The target is an OsmC family protein from Rothia kristinae. The site considered here combines beta strands with neighbouring helices and loops.

Target sequence: MSQPQSSDPVLYRTRVTNRGGIQGTVTADDGLSLRTGPPERTSSGANPEQLLGMAWSTCLAATLEAVLSDQGLDPAQHRPEVCVEVELHRNPDGSYRFEPTAVVAIPGLPNQEVRELTARAHQRCPVSRLLTAQDAVRVPAVESGT

The binder is an 83-residue minibinder whose first strand pairs with a target strand, while its second strand and third helix supply contacts nearby.

Starting sequence: GAVVYLFLVRDADGRPFIYPIPVDEDFDEDDEETEEEVAESARRFGVSPETVREYGRRARRAARRNPWVRRLLARMRRRRRRQ

Predicted starting complex, target first:
């Protein structure tokens, strides 16, 4: 009976630092830098909703290109287009949640093929897998009231 | 062609999953799924009929209000009619 690998090699590592919070700056260790701002229409800075949308749309697009190549299709002739909408919601208990939605189009292919390729892509996409993971680190429950 | 919406949904056990809903060039935002379509989707994805209807409404609403989706569907309709 084989056991899962417990020490896969790291293929890529990056470090992203926020300074100044929601009205500040985020910087990656390669020098990429963005100003931050709250999720308001009048703000000019990047907010967590936009950063999540950027991460998921990019991950899905890259994964779709890989899935197309696996099928012998040219991603340059069938360039995937991905749009992510991220909604901010407030729960009844006062906490917040994101509700992200992605939409995928792959030009020049029949509908059934687009459906199948998209299914393979979101099953492979690391961001999709994080969004559906149940084994994420849990914060221990805090007792309410004594 | 079609576009495929990917919704983040929780099943009856609270487990998160990606629920895909295709919207094609024949899409009419006022058409509701039939009871048979709802039942088939509910079985296929392991969700309640109410969830199928809710996300169907969300997809139709999003397709109407999202200019990116509207332009894509219009391109697909024109391409299909020319053939």
């Amino acid at each position: 009976m084989s056991q899962p690998q417990s020490s896969d090699p790291v293929l890529y590592r990056t470090r992203v630092t926020n300074r100044g919070g929601i009205q500040g700056t985020v910087t990656a260790d390669d020098g990429l830098s963005l100003r931050t701002g709250p999720p308001e229409r009048t703000s000019s800075g990047a907010n967590p909703e936009q950063l999540l949308g950027m991460a998921w749309s990019t991950c899905l697009a890259a994964t779709l290109e890989a899935v197309l190549s696996d099928q012998g299709l040219d991603p340059a002739q069938h360039r995937p287009e991905v749009c992510v909408e991220v909604e901010l919601h407030r729960n009844p208990d006062g906490s917040y949640r994101f509700e992200p939605t992605a939409v995928v189009a792959i030009p020049g292919l029949p509908n059934q093929e687009v459906r199948e390729l998209t299914a393979r892509a979101h099953q492979r996409c690391p961001v999709s897998r994080l969004l559906t993971a149940q084994d994420a680190v849990r914060v221990p429950a805090v007792e309410s009231g004594t | 062609g079609a576009v495929v919406y990917l919704f983040l949904v929780r099943d009856a056990d609270g487990r998160p999953f990606i629920y895909p809903i295709p919207v094609d060039e024949d899409f009419d935002e006022d058409d509701e799924e039939t009871e048979e379509e709802v039942a088939e989707s509910a079985r296929r994805f392991g969700v309640s009929p109410e969830t199928v209807r809710e996300y169907g409404r969300r997809a139709r609403r999003a397709a109407r209000r999202n200019p990116w989706v509207r332009r894509l569907l219009a391109r697909m309709r024109r391409r299909r009619r020319r053939q």

Every structure and binding verdict here comes from computation, not measurement. Each candidate makes one or more replacements in the parent, the best binder so far, and these carry forward only if it outranks that parent.

## Candidate 1

With alanine in place of Val3, aspartate in place of Pro16 and glycine in place of Arg79, is binding tighter, looser or the same?

Result: About the same, by prediction, so the parent stays. Position 3 shifts its contact from target Val103 to Ala105, and Asp16 meets target Thr132 as proline does. Arg79 only grazes target Gly108, so it probably has little to lose.

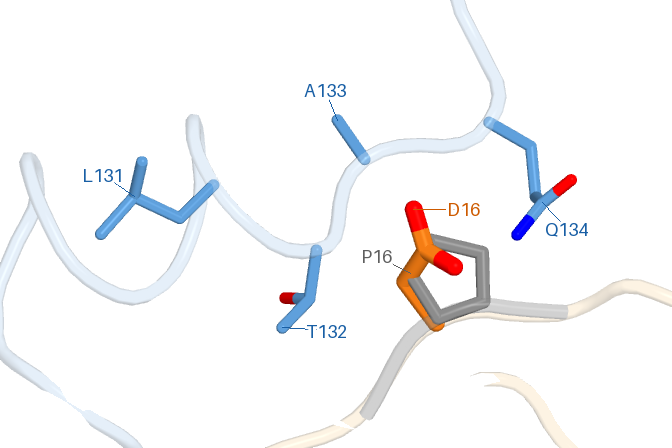
Aspartate in place of Pro16 near target Thr132 and Gln134, with the old side chain gray, the new one orange and target residues blue. Throughout, dashed lines are the polar contacts of just the one model drawn; the text counts only contacts that most of the models share.

## Candidate 2

Which binds more strongly, the parent or a candidate with leucine in place of Ala2 and phenylalanine in place of Tyr5?

Result: The candidate, by a large predicted margin, and it becomes the parent. Leu2 gives up alanine's backbone hydrogen bond to target Asn111 but lies against Asn111, Val114 and Arg115. Phe5 keeps tyrosine's contact with target Val103. Leucine's longer side chain plausibly buries more of the target helix, although neither replacement is tested alone.

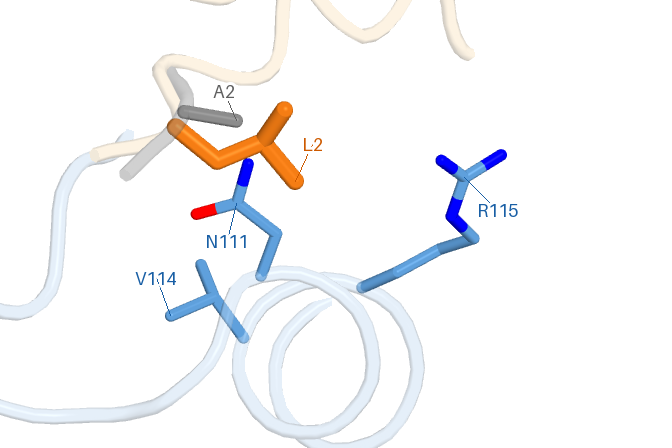
Leucine in place of Ala2, with target Asn111, Val114 and Arg115.

## Candidate 3

Which label fits tryptophan in place of Leu6, lysine in place of Trp68 and histidine in place of Arg75: beneficial, detrimental or neutral?

Result: Detrimental to predicted binding. Trp6 adds contacts with target Trp56 and Ala121. Lys68 forms a salt bridge to target Glu81 but leaves Val82 and Val103, and His75 loses arginine's bridge to that glutamate. Losing the broad ring at position 68 may outweigh the gains.

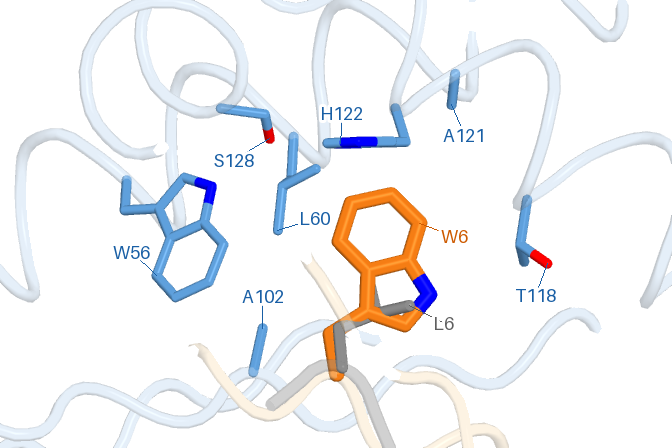
Tryptophan in place of Leu6, with target Trp56, Leu60, Ala121 and His122.

## Candidate 4

Should methionine in place of Leu8, phenylalanine in place of Arg15 and arginine in place of Leu72 go forward?

Result: No; they are predicted to undermine binding severely. Met8 still meets target Pro100 and Leu131, but Phe15 loses target Gln134. Arg72 trades a nonpolar contact with target Ala105 for a salt bridge to Glu81. Binder Arg75 loses its own bridge, suggesting that the arginines compete for one partner.

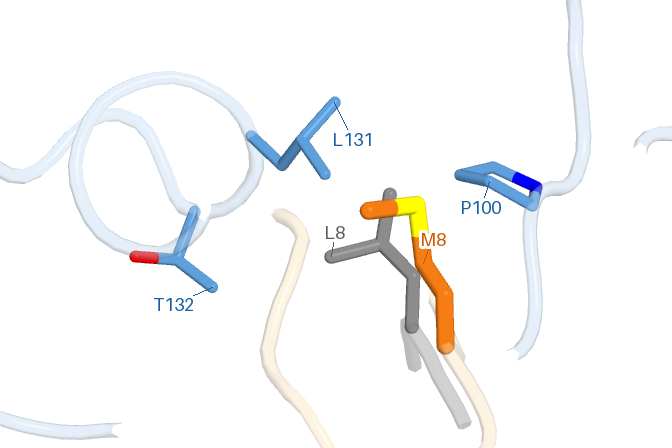
Methionine in place of Leu8, with target Pro100, Leu131 and Thr132.

## Candidate 5

Is the effect of glutamate in place of Pro20 enhancing, neutral or detrimental?

Result: Detrimental to predicted affinity. Proline, on the second strand, has no lasting target contact, whereas glutamate reaches target Ala119 and hydrogen-bonds to His122. Other contacts shift both ways, with binder Leu6, Leu8 and Trp68 losing target Leu60, Leu131 and Val82, respectively. The new bond may not repay that disturbed hydrophobic packing.

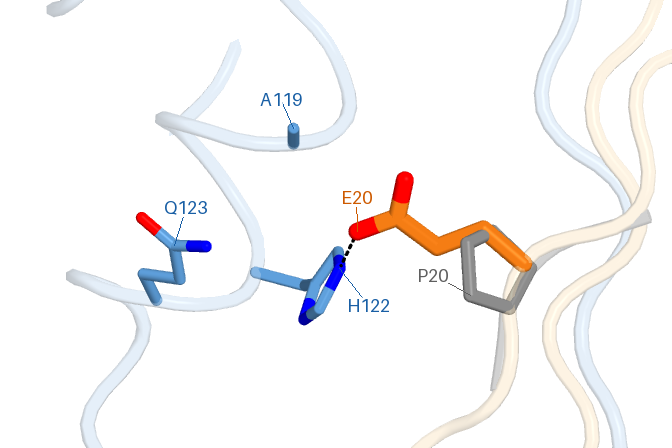
Glutamate in place of Pro20, with target Ala119, His122 and Gln123.

## Candidate 6

What is the verdict on leucine in place of Phe7 and tyrosine in place of Trp68: tighter, looser or the same?

Result: Looser, in the model. Leu7 only brushes target Thr101, which phenylalanine rests against. Tyr68 gains a hydrogen bond to target Glu81 but loses Val82, and binder Leu6 and Leu8 also shed contacts. The smaller side chains may cover the target's strands less well.

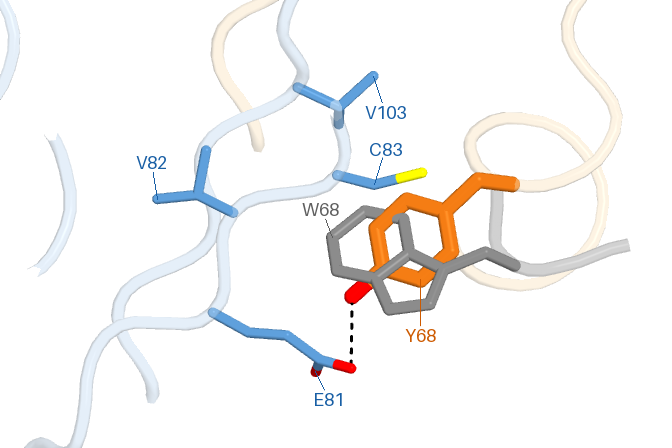
Tyrosine in place of Trp68, with target Glu81, Val82, Cys83 and Val103.

## Candidate 7

How does lysine in place of Val3 rank against the parent?

Result: The parent is predicted to bind far more strongly. Its valine lightly touches target Val103, Val104 and Ala105. The candidate cannot be placed reliably on the target, so lysine's contacts are unknown. A long, charged side chain may fit poorly beside this nonpolar stretch, where alanine seems tolerated.

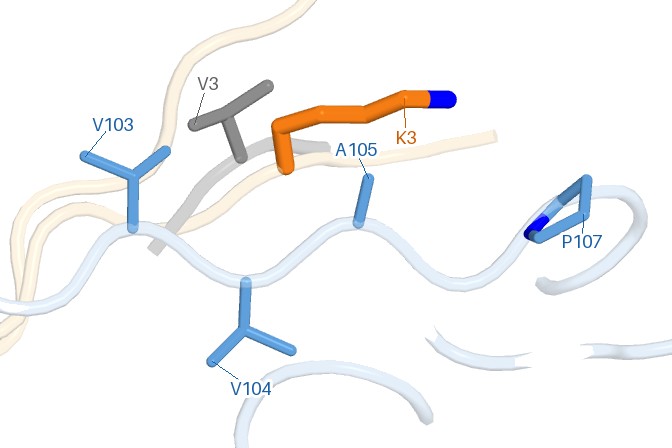
Lysine in place of Val3, with target Val103, Val104 and Ala105.

## Candidate 8

Are alanine in place of Leu2 and proline in place of Leu8 together beneficial, detrimental or neutral?

Result: Strongly detrimental, by prediction. Ala2 regains the backbone hydrogen bond to target Asn111 but loses Arg115. Pro8 keeps target Pro100 and exchanges Leu131 for Trp56. Proline lacks a backbone amide hydrogen and generally suits strands poorly, so it may compound the cost of shortening position 2.

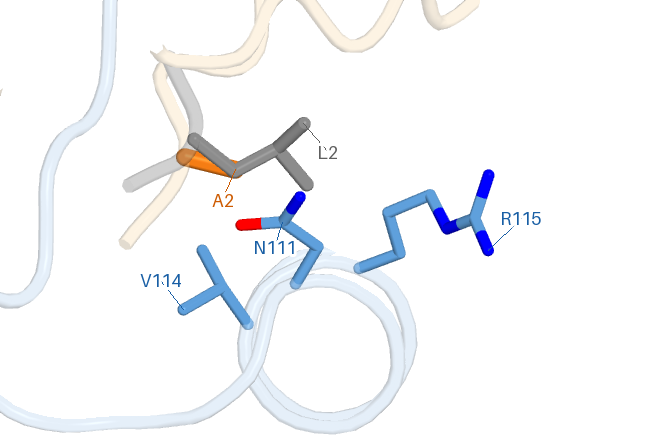
Alanine in place of Leu2, with target Asn111, Val114 and Arg115.

## Candidate 9

Should isoleucine in place of Phe17 go into affinity maturation?

Result: Yes; it is predicted to boost binding, and this candidate becomes the parent. Both side chains, on the second strand, only skim target Thr132, so the contacts do not explain the gain.

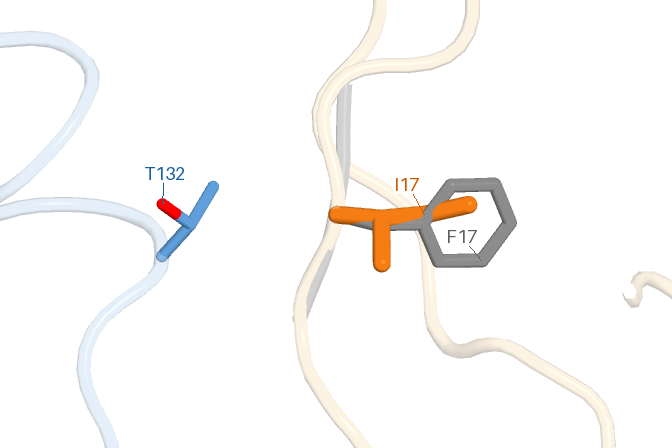
Isoleucine in place of Phe17, with target Thr132.

## Candidate 10

How would you classify glutamine in place of Gly1, alanine in place of Leu2 and proline in place of Leu8: enhancing, neutral or detrimental?

Result: Detrimental, with a large predicted loss. Gln1 adds contact with target Pro107 and a backbone hydrogen bond to Leu109. As in candidate 8, Ala2 loses target Arg115 and Pro8 loses target Leu131. The additions at the chain's tip apparently cannot rescue that pair.

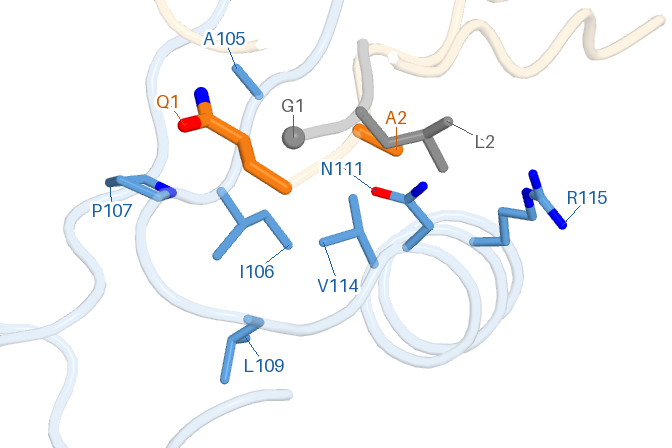
Alanine in place of Leu2 and glutamine in place of Gly1, with target Pro107, Leu109, Asn111 and Arg115.

## Candidate 11

Do glutamine in place of Pro22 and tyrosine in place of Val69 leave binding tighter, looser or the same?

Result: Much looser, as modelled. Gln22 preserves proline's contact with target Arg115, but Tyr69, on the third helix, loses valine's hold on target Val103. The ring may be too bulky for that space, though the loss of proline's rigidity could also matter.

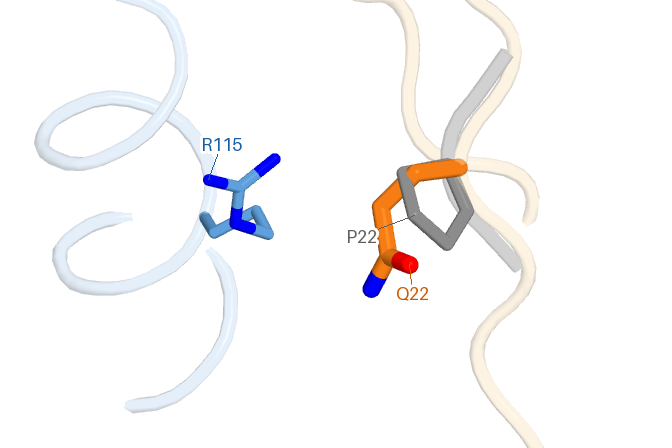
Glutamine in place of Pro22, with target Arg115.

## Candidate 12

Which ranks higher, the parent or a candidate with leucine in place of Tyr19, glutamate in place of Pro20 and threonine in place of Leu72?

Result: The candidate is predicted to bind more strongly and becomes the parent. Position 19 has no stable target contact before or after. Glu20 again meets target Ala119 and hydrogen-bonds to His122, while Thr72 only grazes target Glu81 and leucine's former partner, Ala105.

Glutamate alone is unfavorable in candidate 5, but here binder Leu6, Leu8 and Trp68 keep their contacts. Its value may depend on the accompanying replacements or the inherited Ile17, or the gain may come from positions 19 and 72.

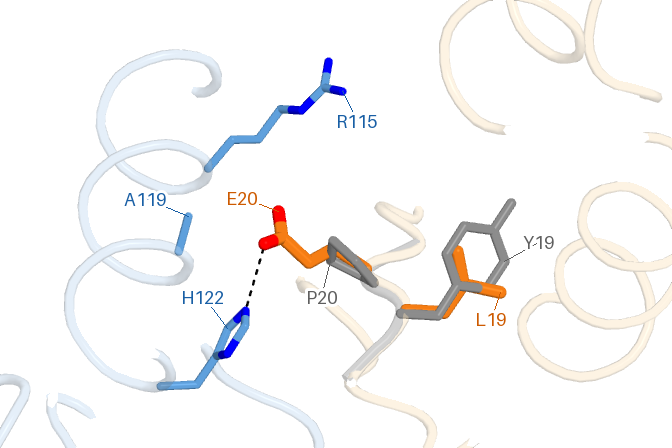
Glutamate in place of Pro20 and leucine in place of Tyr19, with target Arg115, Ala119 and His122.

## Candidate 13

Which label suits tyrosine in place of Leu6 and tryptophan in place of Thr72: beneficial, detrimental or neutral?

Result: Detrimental to computed binding. Tyr6 adds target Trp56 and Val104, plus a hydrogen bond to the Thr118 backbone. Trp72 engages target Glu81, Ala105 and Pro107. However, binder Glu20 loses target His122, and binder Val4 loses target Arg115. The larger rings may gain their contacts at the expense of others.

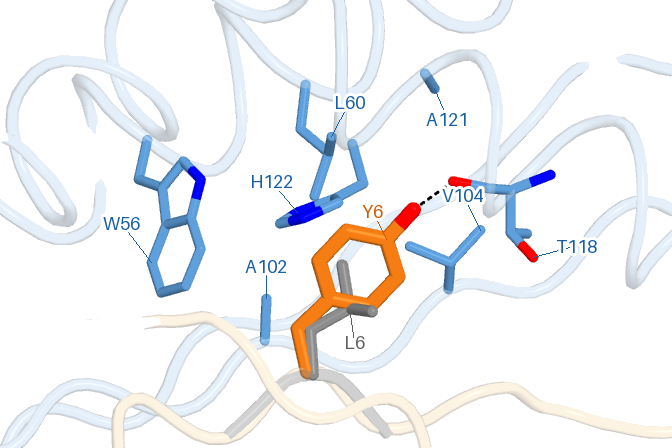
Tyrosine in place of Leu6, with target Trp56, Val104, Thr118 and His122.

## Candidate 14

Is isoleucine in place of Val4 worth taking forward?

Result: Optional; predicted binding is about unchanged, and the parent keeps valine. Both residues pair with the backbone of target Val104 and touch Arg115 and Thr118. Both are beta-branched and suit a strand, and the extra carbon seems to add little.

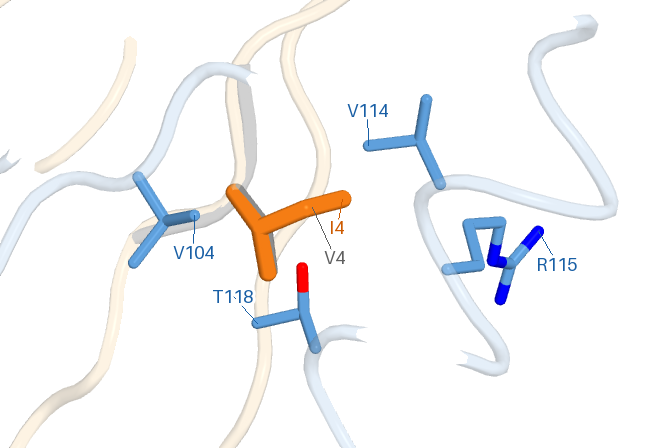
Isoleucine in place of Val4, with target Val104, Arg115 and Thr118.

## Candidate 15

Is the combined effect of methionine in place of Phe5 and phenylalanine in place of Leu8 enhancing, neutral or detrimental?

Result: Detrimental to predicted affinity. Met5 retains target Val103. Phe8 keeps target Leu131 but moves from Pro100 to Thr132, and binder Leu6 loses target Leu60. The ring may unsettle the first strand, although methionine's flexibility could also carry a cost.

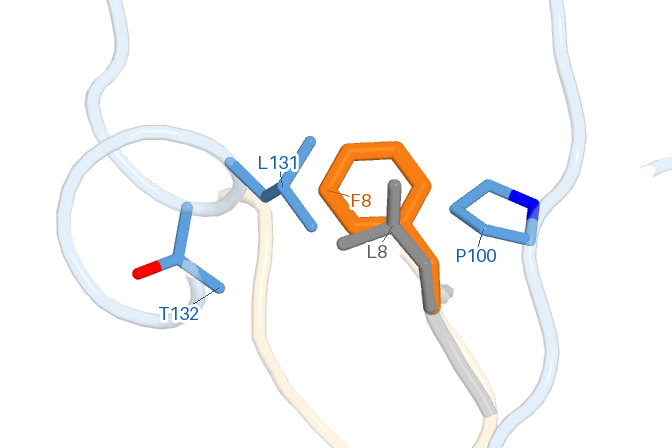
Phenylalanine in place of Leu8, with target Pro100, Leu131 and Thr132.

## Candidate 16

With arginine in place of Leu2 and tyrosine in place of Ile18, is binding tighter, looser or the same?

Result: Looser, by prediction. Arg2 hydrogen-bonds to the backbone of target Asn111 but brings positive charge close to Arg115, which leucine simply rests against. Tyr18 adds target Trp56 and a hydrogen bond to the Ser128 backbone, while binder Val4, Leu6 and Leu8 lose contacts. Repulsion and crowding are both plausible causes.

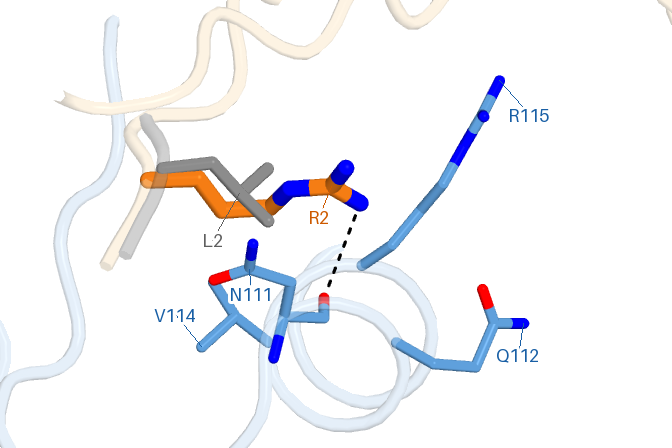
Arginine in place of Leu2, with target Asn111, Val114 and Arg115.

## Candidate 17

Which binds more strongly, the parent or a candidate with asparagine in place of both Asp11 and Pro16?

Result: Neither; they look equivalent in the model, and the parent stays. Position 11 makes no lasting target contact either way. Asn16 exchanges proline's contact with target Thr132 for a backbone hydrogen bond to Gln134, apparently an even trade.

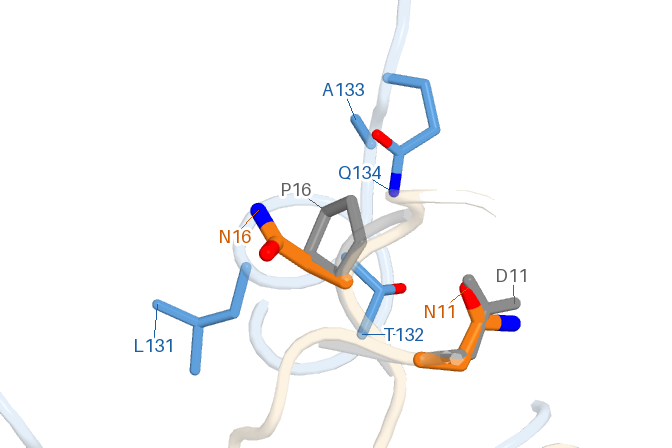
Asparagine in place of Pro16 and Asp11, with target Thr132, Ala133 and Gln134.

## Candidate 18

Are asparagine in place of Glu20, tyrosine in place of Pro22 and valine in place of Trp68 together beneficial, detrimental or neutral?

Result: Strongly detrimental to predicted binding. Asn20 loses target Ala119 and His122, while Tyr22 still meets target Arg115. Val68 keeps only target Cys83, giving up Glu81, Val82 and Val103. The shorter side chains at positions 20 and 68 probably uncover separate patches, but no replacement is isolated.

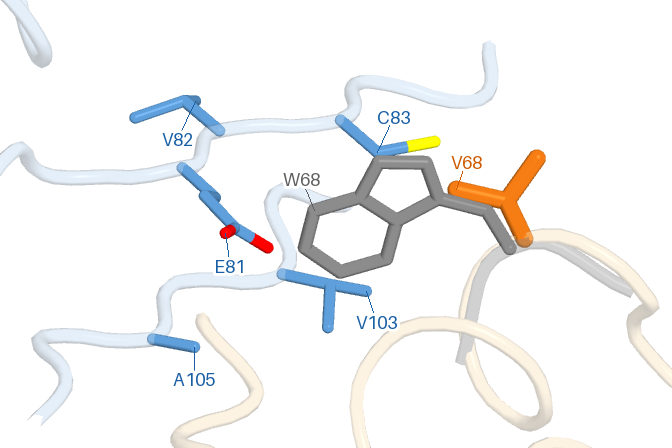
Valine in place of Trp68, with target Glu81, Val82, Cys83 and Val103.

## What the predictions favor

The best design is candidate 12, which ranks far above the start and has a confidently predicted interface. It carries Leu2, Phe5, Ile17, Leu19, Glu20 and Thr72.

Final sequence: GLVVFLFLVRDADGRPIILEIPVDEDFDEDDEETEEEVAESARRFGVSPETVREYGRRARRAARRNPWVRRTLARMRRRRRRQ

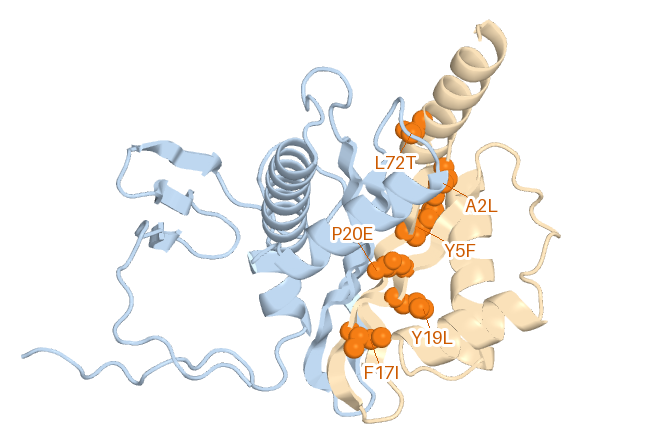
The final complex, with the target pale blue, the binder pale orange and the side chains that differ from the start as orange spheres.

The predictions favor a hydrophobic first strand whose backbone pairs with target Val104 and Ala102 through binder positions 4 and 6. Its preferred side chains are leucine at 2 against the target helix, something small and nonpolar at 3, valine or isoleucine at 4, phenylalanine at 5 and 7, and leucine at 6 and 8.

On the binder's second strand, the favored design sets Ile18 against target His122, Ser128 and Thr132, and Pro22 against target Arg115. Isoleucine beats phenylalanine at 17, position 16 tolerates polar residues, and glutamate at 20 is favored only in combination. On the third helix, broad Trp68 and compact Val69 cover the target's strands, while binder Arg75 pairs with target Glu81.

The predictions disfavor lysine at 3 and, on the less direct evidence of combined replacements, arginine at 2, proline at 8, aromatic rings at 6, 8, 18 or 69, and smaller residues at 68. Added contacts seem of little use when they displace the hydrophobic packing already there.